The starting design is a 77-residue minibinder that lays two helices across the loops of its target, a DUF1540 domain-containing protein from Candidatus Firestonebacteria.

Target sequence: MIRKEKSQDRCKDLAGSIVKACKVESCSFNRNSRCHALAITIGDGSRPRCDTFVQEKAEGGIETETVVGACKVASCGHNKNLICKANFIDIIFRNKYPHCNTFQTKYLLKV

Starting binder: QPSRMFRRLLRQFRVVMDVLLEALKNKGELDDIIEMIRTAIQAFEKLTEWIRKNAGEEDYEEAELILKIYVEAIKNQ

All structures and binding outcomes here are computed predictions, not measurements. The binder's L9, Q12, F13, A43, F44 and L47 gather around target L38, with Q12 also hydrogen-bonding to the target backbone. Further along, the binder's M36 rests among target A15, V67, G69 and I83. Salt bridges flank these greasy patches, from binder R4 and R8 to target E56 and from binder D32 to target K85.

M36R+T39I is predicted to reduce affinity relative to the start. The arginine finds backbone hydrogen bonds at target A15, V68 and C84, and the isoleucine settles against target A15 and V67, but binder L9 and Q12 stop packing against target L38. Burying a charge may cost more than the new bonds repay.

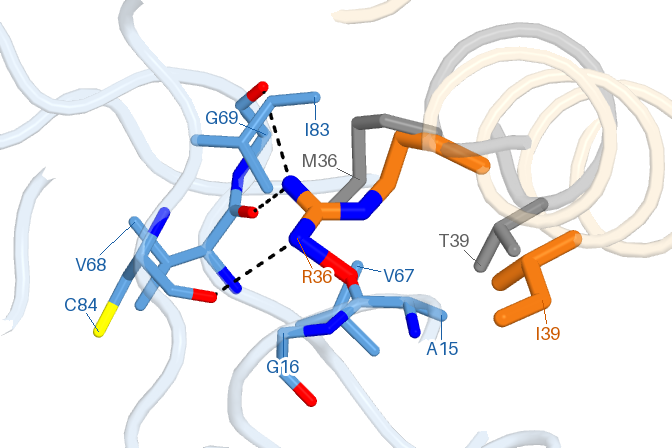
M36R+T39I, with old side chains in gray, new ones in orange and target residues, including A15, V67 and I83, in blue. Each close-up shows one of several predicted models, with close polar atoms joined by dashes; the text goes by what most predictions agree on, which may be fewer bonds.

L9A+V19Q points to a large loss of predicted affinity. No reliable bound arrangement emerges, so I can only infer a cause: alanine gives up much of leucine's reach toward target F29 and L38, while glutamine puts a polar group against target A70.

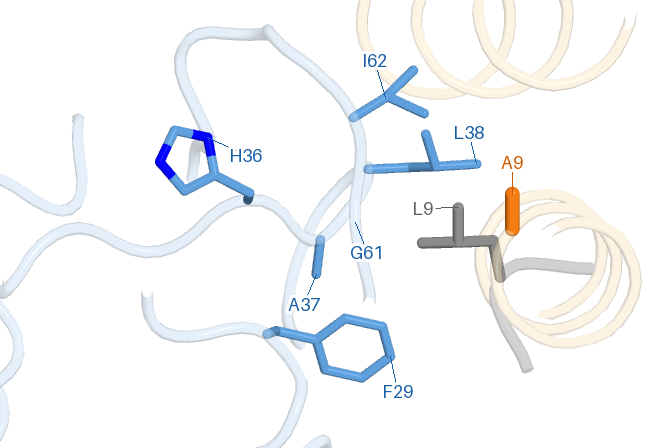
L9A, overlaid on the earlier pose, near target F29, A37 and L38.

Modelled binding is badly impaired for L20F+M36E, which also cannot be placed with confidence. Glutamate would bring a charge into methionine's largely nonpolar site, though the added bulk at binder position 20 could contribute.

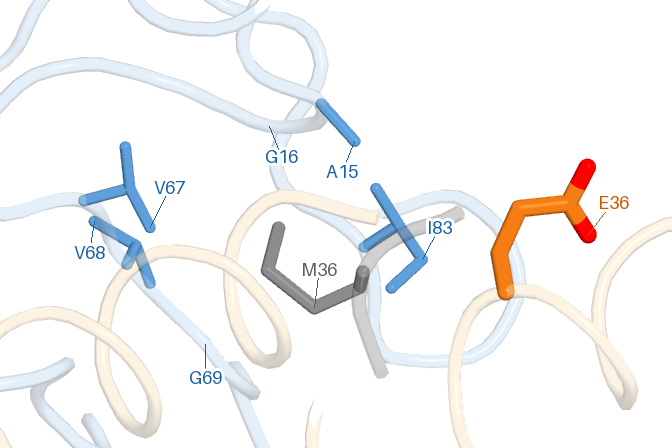
M36E, overlaid on the earlier pose, near target A15, V67 and I83.

The L9M+I33R design is expected to bind far more weakly than the start. Its placement is uncertain, but both edits alter hydrophobic contacts, the leucine's with target F29 and L38 and the isoleucine's with target I83.

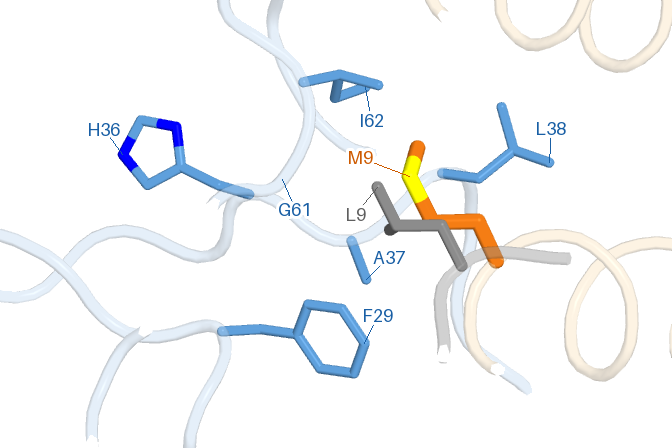
L9M beside target F29, L38 and G61.

A43Q is predicted to enhance affinity. Alanine simply leans on target L38; glutamine keeps that contact and hydrogen-bonds to target T64 and the backbone of L38 and E65. Binder K46 also gains a bond to target T64. Loops often leave backbone groups unpaired, which probably explains why an amide suits this spot. The edit is carried forward.

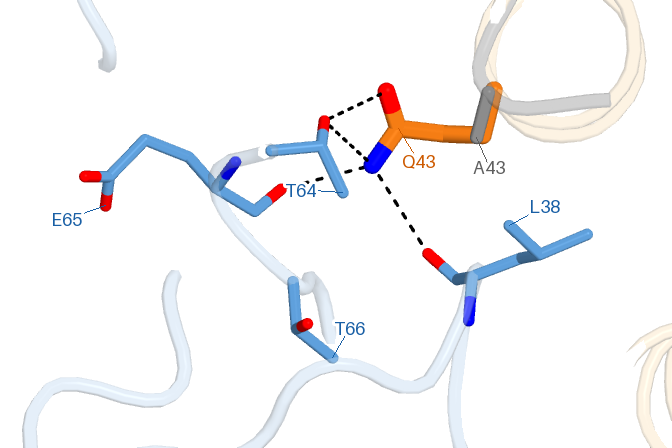
A43Q beside target L38, T64 and E65.

L30H brings a predicted loss against the A43Q design. Leucine there rests against target N81, whereas histidine finds no lasting partner, suggesting that even this peripheral packing counts.

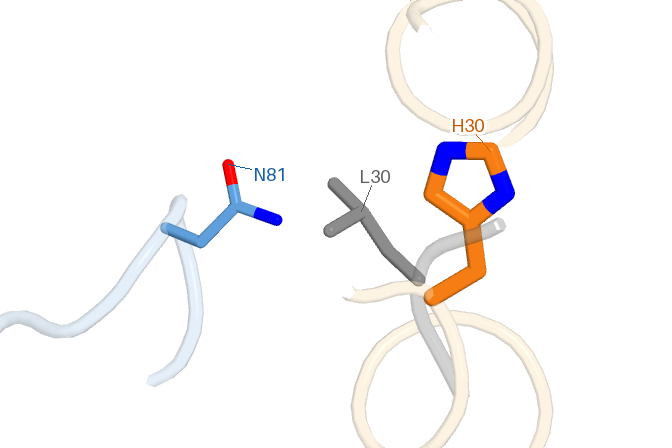
L30H beside target N81.

For D32Q+L47P, computed binding is severely impaired, and no trustworthy pose remains. Glutamine removes the charge that pairs with target K85, while proline replaces a contact with target L38 and I62 and probably distorts the second helix.

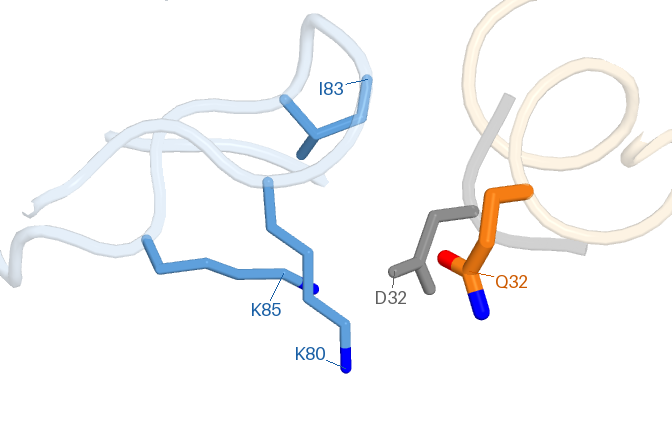
D32Q, overlaid on the earlier pose, near target K80, I83 and K85.

L20R+L47I is expected to bind much more weakly than the best design so far. Where leucine only grazes the surface, arginine bonds to the backbone of target L14, A15 and G69. But the binder shifts, its I47 scarcely reaches target L38, and its L9 leaves target F29 and A37.

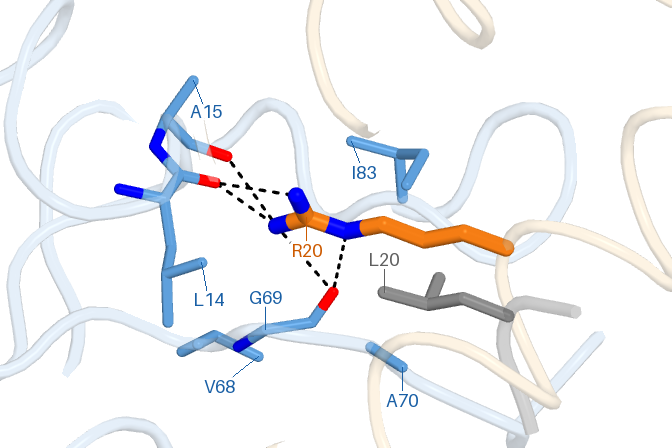
L20R beside target L14, A15 and G69.

L47I alone is predicted to reduce affinity sharply. Isoleucine still meets target L38 but loses I62, and binder R8 lets go of target S28. So this edit is costly even without L20R, perhaps because branching next to the backbone gives the wrong shape to span both target side chains.

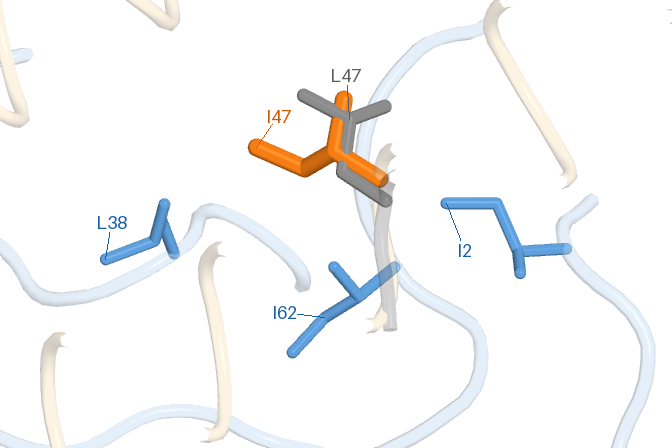
L47I beside target L38 and I62.

I33L+E35I registers as a loss in modelled affinity. Both positions make closer contact, with target I83 and A15 respectively, yet binder Q12 and F44 lose their packing against target L38. The gains seem to come at the expense of the central patch.

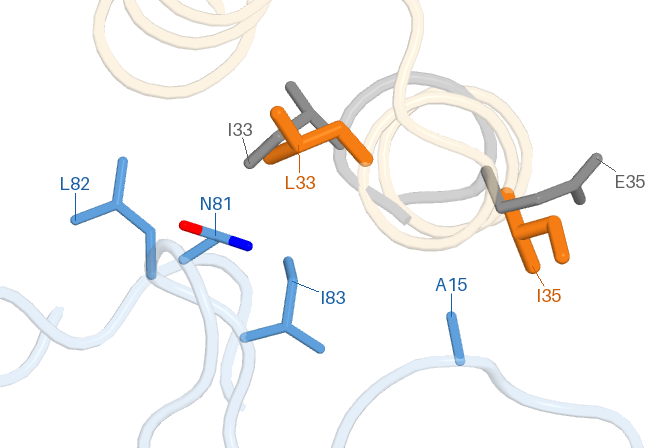
I33L+E35I beside target A15, N81 and I83.

With L9F+D32S, predicted binding is heavily impaired. There is no dependable pose to inspect. Serine cannot keep the salt bridge to target K85, and the ring needs more room near target F29 and L38, but this pair cannot separate those effects.

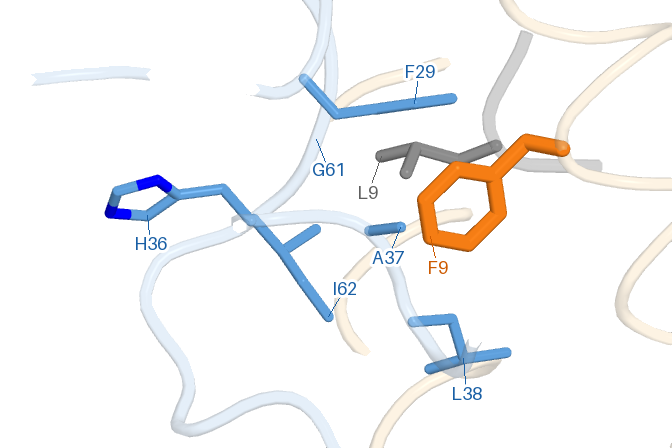
L9F beside target F29, A37 and L38.

M5V+L47F is computed to bind more weakly than the best design so far. Valine meets target G60 in place of E59 and G61, and phenylalanine holds target L38 but, like isoleucine before it, misses I62. Binder R8 also loses its links to target S28, F29 and E56.

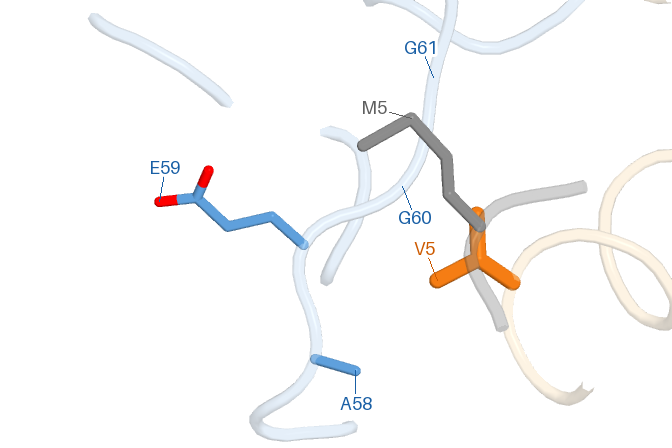
M5V beside target E59, G60 and G61.

V16I+F44L is predicted to lower affinity substantially. Isoleucine trades target T41 and G69 for I40, while leucine only brushes target L38, which the phenylalanine ring covers. Thinner packing there is a plausible cause, though neither edit is isolated.

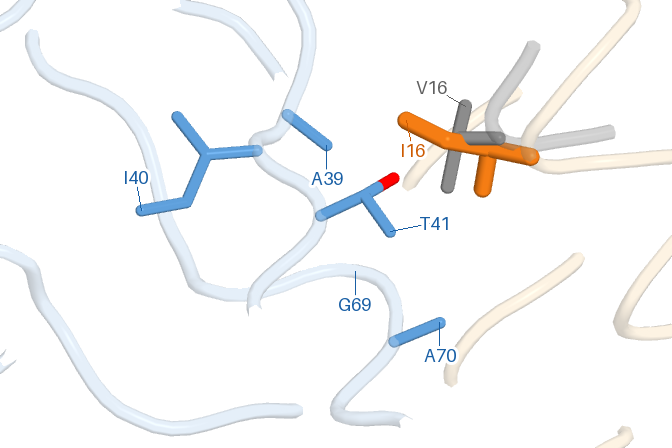
V16I beside target A39, I40, T41 and G69.

Q1S+E35Q yields a predicted gain in affinity. Glutamine closes onto target A15, which glutamate hardly reaches, and serine makes no persistent contact. A neutral side chain may sit more comfortably beside that alanine, but the contacts explain little, especially as binder R8 loses its salt bridge to target E56. Both edits join A43Q.

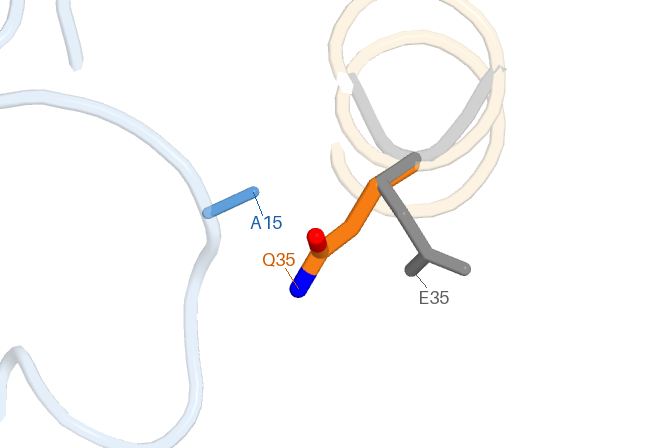
E35Q beside target A15.

Modelled binding improves with L9F+G28K. The ring keeps target F29 and L38, gives up A37 and adds G61 and I62, while binder M5 comes against target S28 and F29. Lysine has no stable target partner, so I suspect the ring, without excluding an effect of lysine on the binder's loop. The earlier L9F+D32S loss may therefore reflect D32S or the different background. L9F and G28K both stay.

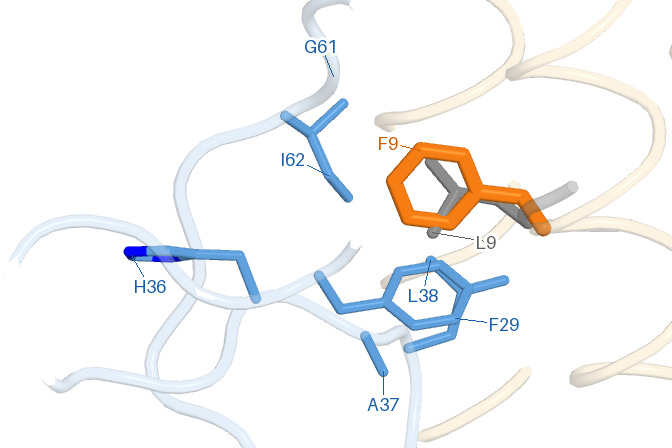
L9F beside target F29, L38, G61 and I62.

V16I+A23T is expected to bind far more weakly than this new best design so far, and its docking is unresolved. Both edits add bulk, near target G69 and L82 respectively. V16I has now featured in two large losses, suggesting limited room, although never on its own.

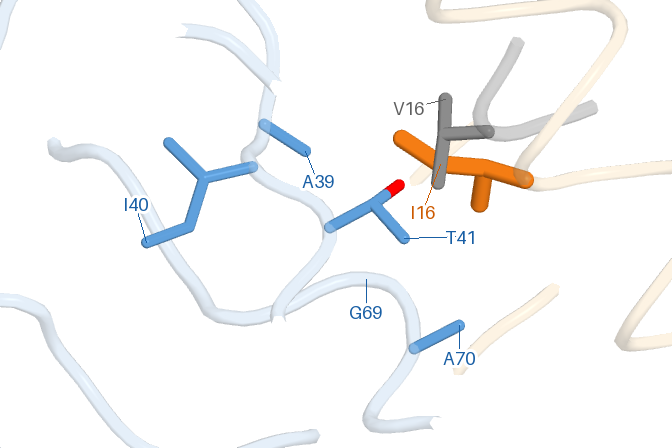
V16I beside target T41, G69 and A70.

A23K+E29H is predicted to cut affinity greatly. Neither new residue holds onto the target, the backbone hydrogen bond from binder position 29 to target N81 disappears, and the binder moves. Even its distant S1, M5 and R8 lose contacts, so the damage may lie in the overall seating.

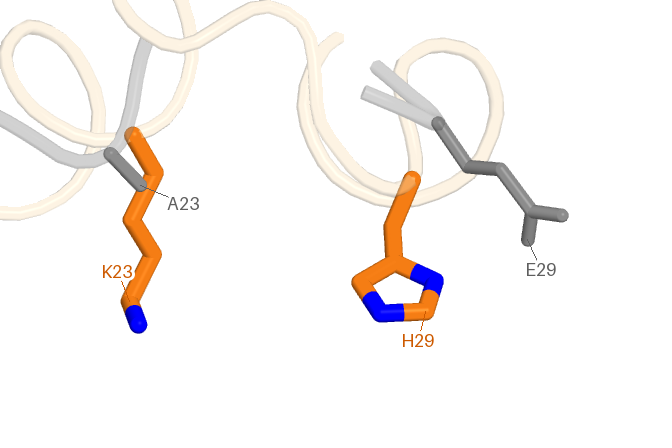
A23K+E29H, with the old binder overlaid on the new pose.

M5E+L20F shows a large computed loss of affinity. Phenylalanine gains packing against target G69, A70, L82 and I83, but glutamate only skims methionine's former partners, target S28, F29 and E59. Lost packing and repulsion from target E59 could explain it, though L20F was also part of an earlier large loss.

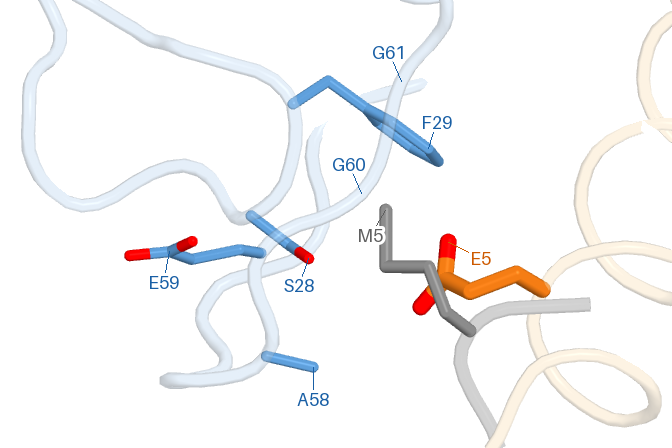
M5E beside target S28, F29 and E59.

Predicted binding is strongly impaired by V15D. Valine makes only glancing contact with target T41 and D51, so little direct packing is at stake. More likely, aspartate is repelled by target D51; nearby, binder Q12 loses its bond to the backbone of target A39.

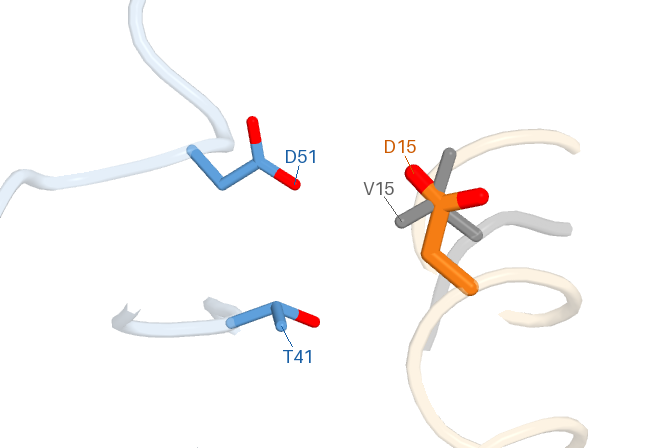
V15D beside target T41 and D51.

The best design overall carries Q1S+L9F+G28K+E35Q+A43Q. Its interface is confidently modelled, and it is predicted to bind far better than the start.

Final binder: SPSRMFRRFLRQFRVVMDVLLEALKNKKELDDIIQMIRTAIQQFEKLTEWIRKNAGEEDYEEAELILKIYVEAIKNQ

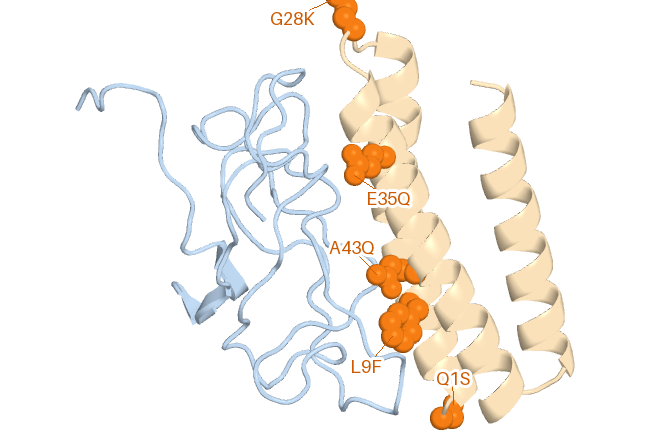
The final complex, with the target in pale blue, the binder in pale orange and side chains that differ from the start as orange spheres.

The predictions favor a binder that encloses target L38 with well-fitted hydrophobic side chains: phenylalanines at 9, 13 and 44, and leucine at 47, where even isoleucine is costly. Binder W50 extends this patch to target G60, G61 and I62. Around it, they favor glutamines at binder positions 12 and 43, bonding to the target's loop backbone and T64. The second patch, around target A15, G69 and I83, appears best served by binder V16, I33 and M36, with neutral Q35 alongside. At the margins, the favored design keeps binder M5 against target F29 and pairs binder R8 with target E59 and binder D32 with target K85.

The predictions disfavor aspartate at binder position 15 and histidine at 30. With less certainty, since those edits came in pairs, they also argue against charges at binder positions 5, 20, 33 and 36, extra bulk at 16 and 23, proline in the second helix and removal of D32. Above all, they tend to discourage new contacts that come with a looser hold on target L38 and its neighbors.